Substitutions in a minibinder against a Sulfurimonas site-specific integrase

The target is a site-specific integrase from Sulfurimonas, or possibly one domain of it: MKIQRIKKSITEKEYKKLMAYARGDEDIKEFNQKRFFKIFSLLYYSGLRVNEITQIKYSHVDDIIQNGETVVISHKTKMERVLYFSESAIKEIKKYFTYAENELDNFCITSWGNPKKTFHEISLIQLVNKYMKQILGTGFTSHSFRQGLITEMGSRSVNPRIIQSFIGHKNINTTLGYIRPTEDDIKNSLVR

The starting binder has the sequence: MKTKEEAKYDFSLLMAYLEGMKEKFGKEFTLEPLEEILEYFSKEYEDKELFNEGANYIKEYFNN

Backbone model:
């Protein structure tokens, strides 16, 4: 088996460049600009795959803002997974997400005109890859976000059991068994 | 159960983790964490041939 070589990784520098580009683009339509901020802030801070981003509702974002965490359910496995967010991530996410209480069941990432219908998965991957190539250059894809996060986890010597859970998209508590890092260690390991 | 494509992606992320460690530790980087990580991952694969292919690729990649 040849393992596909990982493209370039996203660090804070690349994230800031993406956001600054969209902020400074005077030709971008407001809807597209707001959607850009939602997509890339979630990809950068959550460690989610793009297909998981399409499933995020404002109720998840509300959980993140109120509690610093949210529960996602894998569409494929139906297993629950907890996502953790640092205070700085919460502050950044708050900038880009505005919603009323009656919108909590709406998807965050939509095409024009239908908040009840999420963006198509393949189309979102293509859109993300197009923006990243345009702004950052060749070698960056939607995969670069999770790759950047886990490379940083490596440089911080994050516990291998946490890495297993992150890579496998599993509930961290069911993976750890008898030997547990502290809850603070788990949270600090999974956030940017 | 994981497909071959999902397994390739998982192993590519494991390589990125180890590259992060190598960047931090430089000449002091060792493969000791790799053996522990591979033990944990082996439990997620029913297809042991697929797992062994990925594990061997990673071991060869980082072997100095």
């Amino acid at each position: 088996m040849k393992i596909q070589r990982i493209k370039k990784s996203i660090t804070e520098k690349e994230y800031k460049k993406l956001m600054a580009y969209a902020r400074g683009d005077e030709d971008i339509k407001e809807f597209n600009q707001k959607r850009f901020f939602k997509i890339f802030s979630l990809l950068y801070y959550s460690g989610l795959r793009v297909n998981e981003i399409t499933q995020i509702k404002y109720s998840h974002v509300d959980d993140i803002i109120q509690n610093g965490e949210t529960v996602v359910i894998s569409h494929k496995t139906k297993m629950e997974r907890v996502l953790y967010f640092s205070e700085s991530a919460i502050k950044e996410i708050k900038k880009y997400f505005t919603y009323a209480e009656n919108e909590l069941d709406n998807f965050c990432i939509t095409s024009w005109g239908n908040p009840k219908k999420t963006f198509h998965e393949i189309s979102l991957i293509q859109l993300v890859n197009k923006y990243m190539k345009q702004i950052l250059g060749t070698g960056f894809t939607s995969h670069s976000f999770r790759q950047g996060l886990i490379t940083e986890m490596g440089s911080r010597s994050v516990n291998p059991r946490i890495i297993q859970s992150f890579i496998g998209h599993k509930n961290i508590n069911t993976t750890l068994g008898y030997i547990r890092p502290t809850e603070d260690d788990i949270k600090n390991s999974l956030v940017r | 159960m994981k497909t071959k494509e999902e397994a390739k992606y998982d192993f590519s992320l494991l390589m990125a983790y180890l590259e992060g460690m190598k960047e931090k530790f430089g000449k002091e980087f060792t493969l000791e964490p790799l053996e522990e990580i591979l033990e944990y991952f082996s439990k997620e694969y029913e297809d042991k041939e697929l797992f062994n292919e990925g594990a061997n690729y990673i071991k060869e990649y980082f072997n100095n």

All structures and effects described here come from comparing computed predictions, and none has been measured.

Carrying Glu6Ile, Tyr17Trp, Leu50Asn and Tyr57Leu, the binder is predicted to interact far more weakly than the starting design, which remains the reference. Originally, Glu6 pairs with target Lys76, Leu50 and Tyr57 meet the target's N-terminus, and Tyr17 lies against target Ile150, Met153, Gly154 and Ile163 while hydrogen bonding to the Val158 backbone. Tryptophan may be too bulky there, but the variant cannot be placed reliably and no single cause is isolated.

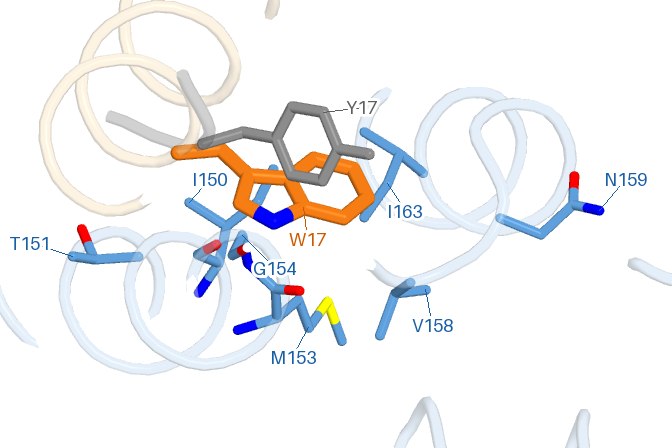
Tyr17Trp is overlaid on the earlier pose near target Ile150, Met153 and Val158, with the old side chain gray, the new one orange and target residues blue. Only one of the repeated predictions is pictured each time, with dashes for its possible hydrogen bonds; the description keeps to bonds found in a majority of the models.

The next step, Pro33Arg, reads as a large gain in predicted affinity and becomes the reference. Neither side chain contacts the target consistently. Elsewhere, binder Phe25 settles against target Ser155 and Ser157, while the third helix loses some contact with the target's N-terminus. Since proline constrains the backbone and lacks an amide hydrogen, its removal may let the second helix sit more favorably.

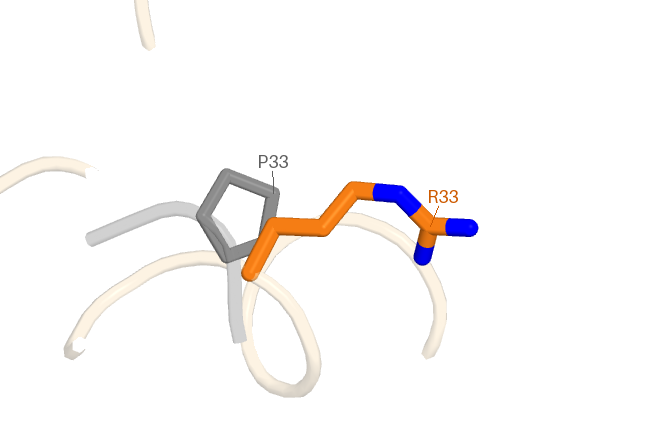
Pro33Arg is shown with no target residue close enough to be drawn.

Predicted affinity after Gly20Glu and Ile37Leu is greatly reduced, and both are discarded. In the reference, Gly20 just reaches target Thr151, Gly154 and Ser155, and Ile37 rests on target Pro160. So close an approach may leave no room for glutamate, although the variant has no dependable pose to confirm this.

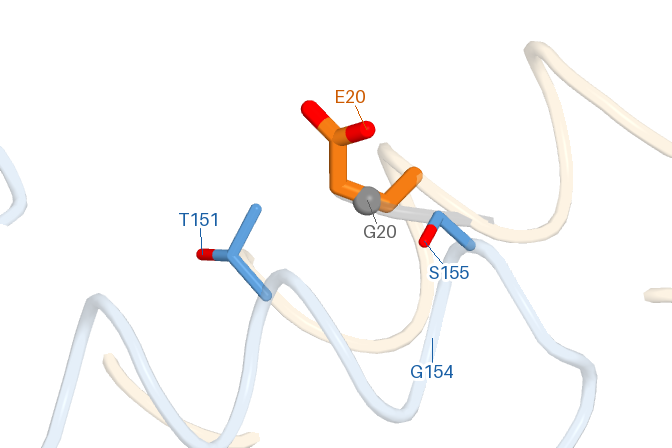
Gly20Glu is shown beside target Thr151, Gly154 and Ser155.

With Ser12Lys and Glu44Asn, the modelled interaction is weaker than that of the reference, which stands. Position 12 only grazes the target with either side chain. Glu44, however, hydrogen bonds to target Gln164 and forms a salt bridge with target Lys170, and the shorter, neutral asparagine keeps neither bond. That loss plausibly contributes, as may the loss of packing between binder Tyr17 and target Ile150.

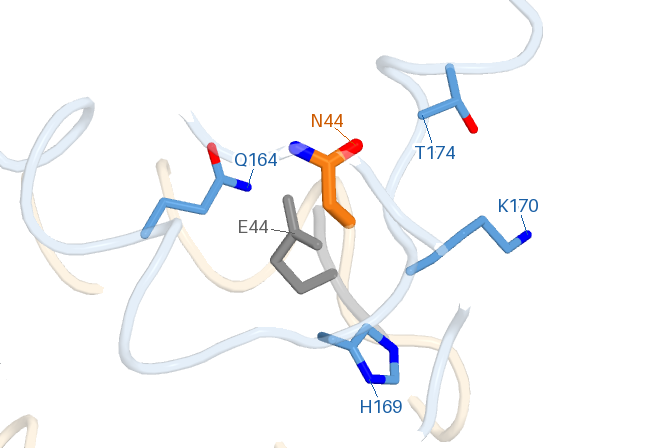
Glu44Asn is shown with target Gln164, His169 and Lys170.

Phe25Gln, Phe29Tyr, Phe41Tyr and Leu50Ala together amount to a large expected loss of affinity and are dropped. Gln25 trades aromatic packing on target Ser155 and Ser157 for a hydrogen bond to the Ser155 backbone, and Ala50 scarcely reaches target Met1, which leucine packed against. Tyr41 adds a bond to the backbone of target Pro160, while position 29 stays peripheral. The new polar contacts apparently fail to repay the lost packing.

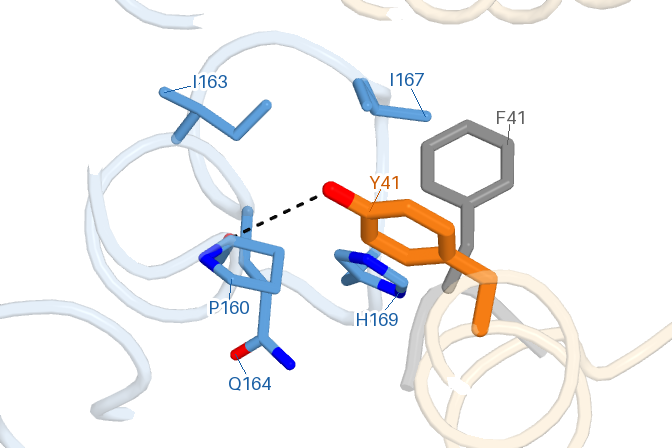
Phe41Tyr is shown among target Pro160, Gln164 and Ile167.

Computed affinity after Lys4Asn, Ala7Leu and Glu44Met is reduced, so the reference is retained. Asn4 gives up lysine's packing on target Met1, which position 7 only brushes before and after. Met44 lies against target Gln164 and Ile167 but lacks glutamate's hydrogen bond and salt bridge, suggesting that hydrophobic contact is a poor replacement here.

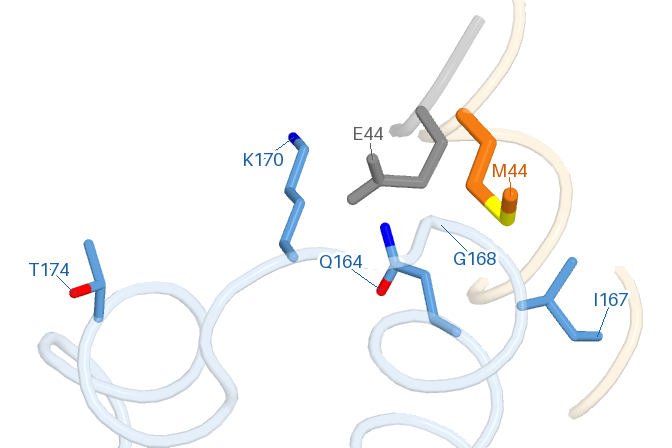
Glu44Met is shown with target Gln164, Ile167 and Lys170.

Carrying Glu44Lys alone, the binder is predicted to bind far more weakly than the reference, and glutamate stays. Lysine still touches target Gln164 but loses the hydrogen bond to it and the salt bridge to target Lys170. The effect here belongs to position 44, where a positive charge is probably unwelcome near the target's lysine.

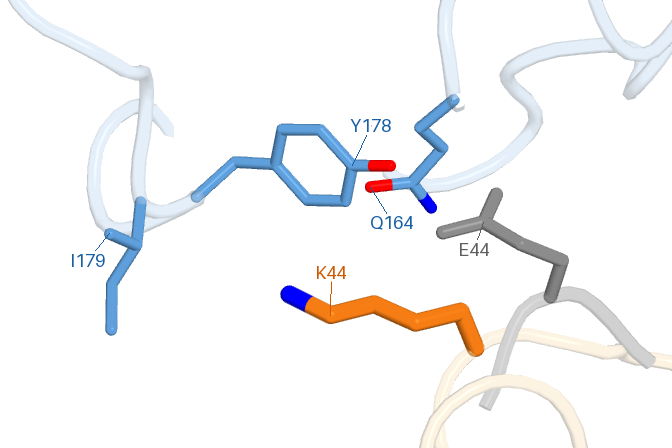
Glu44Lys is shown near target Gln164, Tyr178 and Ile179, with the old binder overlaid on the new pose.

The prediction for Tyr9Met with Lys24Leu is a large loss of affinity, and neither is kept. In the reference, Tyr9 lies against target His143 and hydrogen bonds to target Arg146, while Lys24 leans on target Ser155. Methionine cannot reproduce the bonding of a tyrosine hydroxyl, but the variant's placement is too uncertain to show which substitution matters.

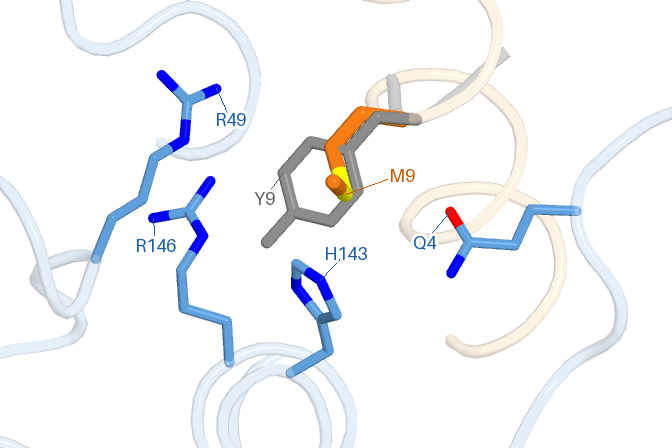
Tyr9Met is overlaid on the earlier pose beside target Arg49, His143 and Arg146.

Expected affinity after Lys24Arg is essentially unchanged, and the reference keeps lysine. Both long, basic side chains rest against target Ser155, and the guanidinium group finds no additional partner.

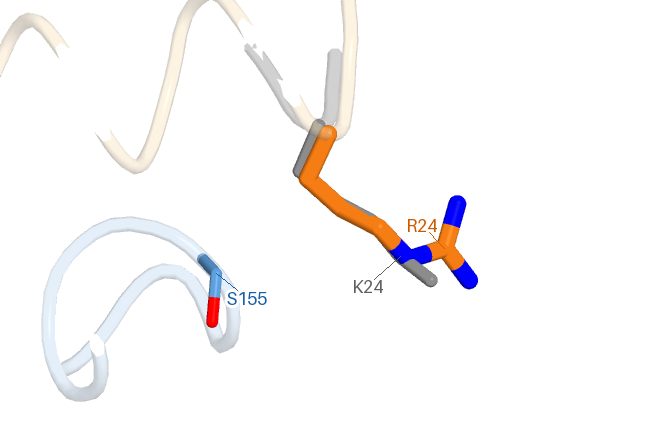
Lys24Arg is shown beside target Ser155.

With Tyr9Glu, Tyr17Glu, Phe25His and Glu44Leu, the computed interaction is far weaker than that of the reference, and the set is rejected. No trustworthy pose emerges. Likely liabilities are the charge placed where Tyr17 met target Ile150, Met153 and Ile163, and the removal of the polar group at binder position 44, but the substitutions cannot be judged separately.

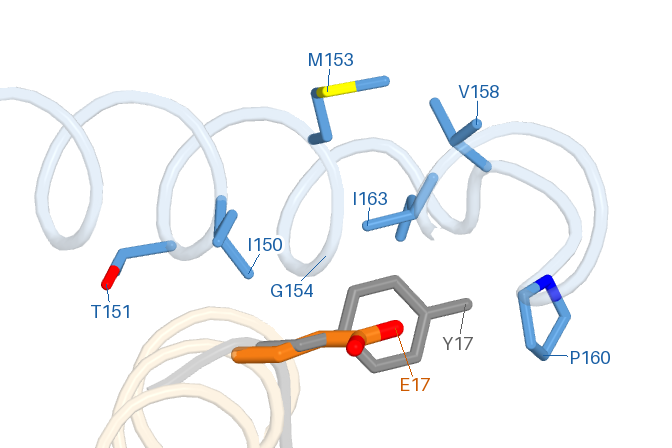
Tyr17Glu is shown among target Ile150, Met153, Val158 and Ile163.

Met21Val, Phe25His and Phe29Lys read as a gain in predicted affinity and form the new reference. Val21 preserves the packing on target Gly154, and position 29 remains marginal. His25 hydrogen bonds to the backbone of target Ser155, as glutamine did, yet its ring also stays against target Ser157, a combination that may suit this polar patch. Binder Arg33 now bonds to target Ser157, and the binder backbone at Gly20 to target Ser155.

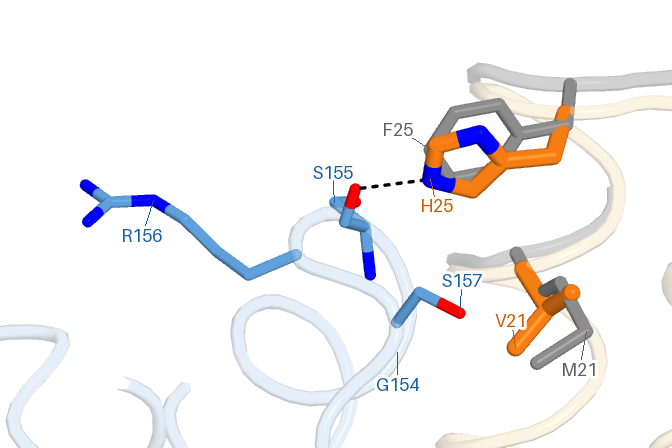
Phe25His and Met21Val are shown with target Gly154, Ser155 and Ser157.

Modelled affinity after Phe11Glu, Leu13Ile, Phe41Trp and Glu44Asp is reduced, leaving the reference as it is. Glu11 loses phenylalanine's packing on target Ile3, Ile13 no longer reaches target Arg146, and Trp41 gives up close contact with target Gln164 and Ile167. Position 44 exchanges packing on target Asn171 for a hydrogen bond to target His169, which seemingly cannot offset the looser fit elsewhere.

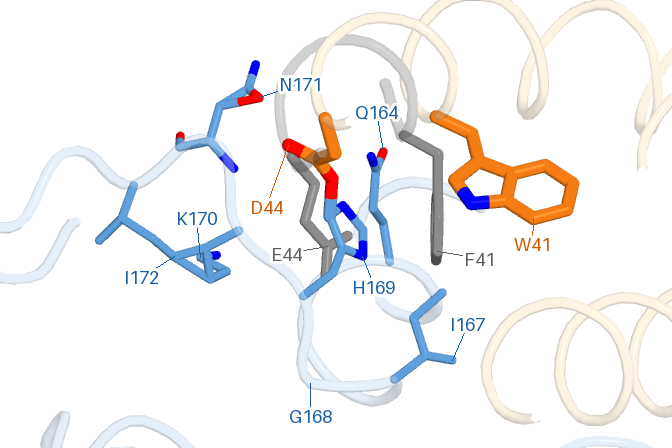
Glu44Asp and Phe41Trp are shown with target Gln164, Ile167, His169 and Asn171.

Carrying Lys2Ile and Tyr40Leu, the binder has a stronger predicted interaction than the reference and replaces it. Whereas Lys2 only skims target Lys170, Ile2 sits against target His169. Leu40 retains tyrosine's contacts with target Pro160 and Arg161 and its backbone hydrogen bond to target Gln164, so the ring appears dispensable. The gain may reflect the new packing or the removal of a positive charge near a target lysine.

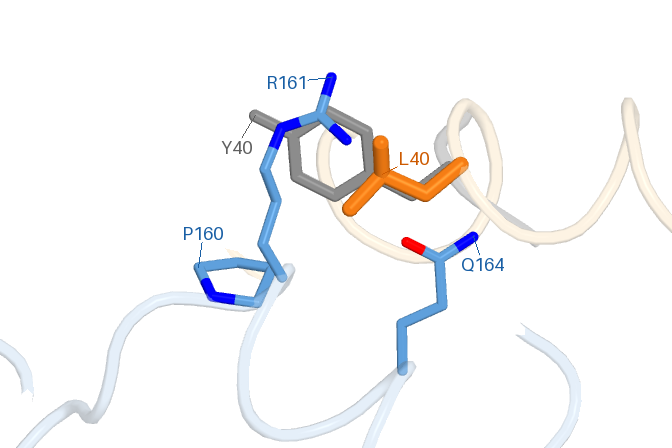
Tyr40Leu is shown against target Pro160, Arg161 and Gln164.

Met15Gln probably makes no real difference to affinity, according to the prediction, and is not adopted. Methionine lies against target Ile3 while glutamine hardly meets it, which suggests that this particular contact contributes little.

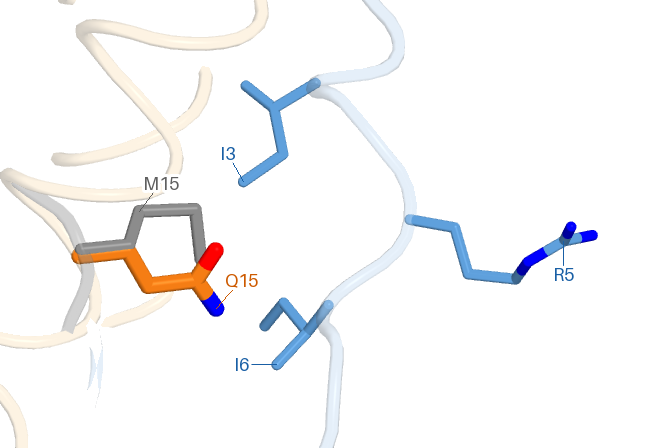
Met15Gln is shown near target Ile3, Arg5 and Ile6.

Predicted affinity after Tyr9Glu, Leu13Glu, Leu14Ile and Ile37Leu is improved, and this step supplies the new reference. Glu9 abandons tyrosine's hydrogen bonds to target His143 and Arg146, but Glu13 forms salt bridges with target Arg49 and Arg146 while keeping leucine's packing on Arg146, Ile150 and Ile167. Ile14 withdraws from target Ile167, and Leu37 still meets target Pro160 and Ile163. Charge pairing at position 13 is the likeliest benefit, though it is not isolated. Tyr9Glu and Ile37Leu both appeared in rejected sets, so a poor combination does not condemn each member.

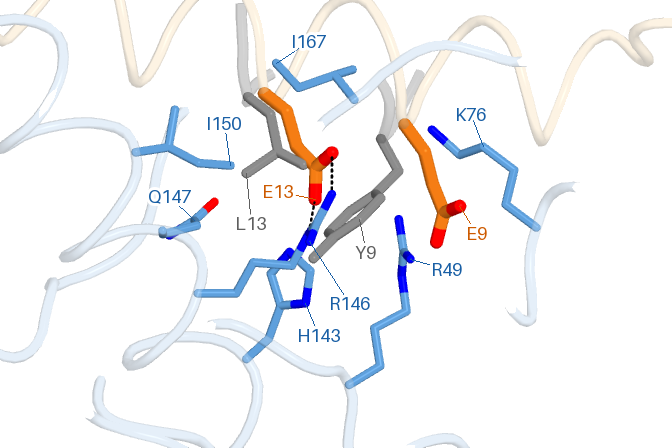
Leu13Glu and Tyr9Glu are shown with target Arg49, Lys76, His143 and Arg146.

With Val21Ala and Glu44Gln, the computed interaction roughly matches that of the reference, which is retained. Ala21 largely loses contact with target Gly154. Gln44 touches target Gln164 without glutamate's hydrogen bond to it, but keeps the bond to the backbone of target His169, and binder Glu9 gains a salt bridge with target Lys76. In this setting, length and polarity at position 44 may matter more than negative charge.

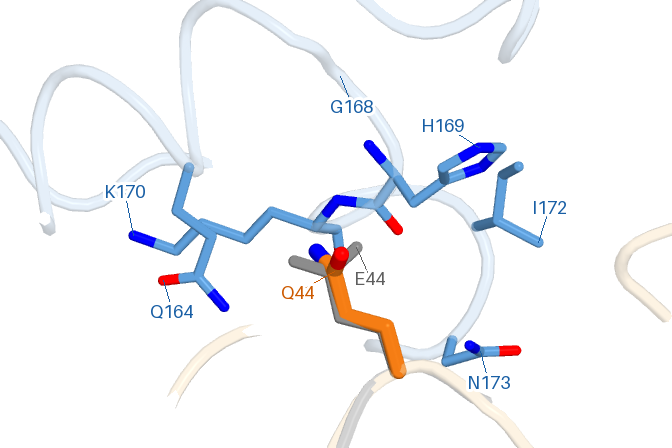
Glu44Gln is shown with target Gln164, Gly168, His169 and Lys170.

The best design overall, predicted to bind far more strongly than the start, carries Lys2Ile, Tyr9Glu, Leu13Glu, Leu14Ile, Met21Val, Phe25His, Phe29Lys, Pro33Arg, Ile37Leu and Tyr40Leu: MITKEEAKEDFSEIMAYLEGVKEKHGKEKTLERLEELLELFSKEYEDKELFNEGANYIKEYFNN

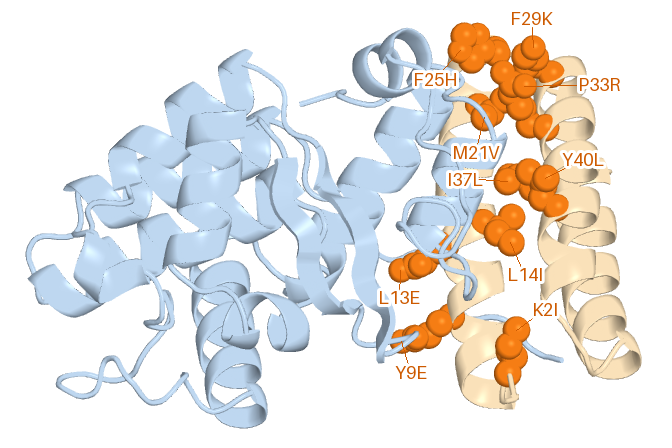
The final complex is shown with the target pale blue, the binder pale orange and the side chains that differ from the start as orange spheres.

The predictions favor an interface carried mainly by the binder's first two helices. On the first, they favor glutamate at position 13 facing target Arg49 and Arg146, tyrosine at 17 against target Met153 and Ile163, glycine at 20, and a ring able to hydrogen bond at 25 beside target Ser155. On the second, they favor arginine over proline at 33, leucines at 37 and 40 around target Pro160, phenylalanine at 41 against target Ile167, and glutamate or perhaps glutamine at 44. Hydrophobic residues at 11 and 50 cover the target's N-terminus, while positions 15 and 24 tolerate the substitutions tried singly. The clearest things to avoid are proline at 33 and lysine at 44. On the weaker evidence of combined substitutions, the predictions also disfavor replacing Tyr17, enlarging Gly20 or Phe41, and placing a short or hydrophobic side chain at 44.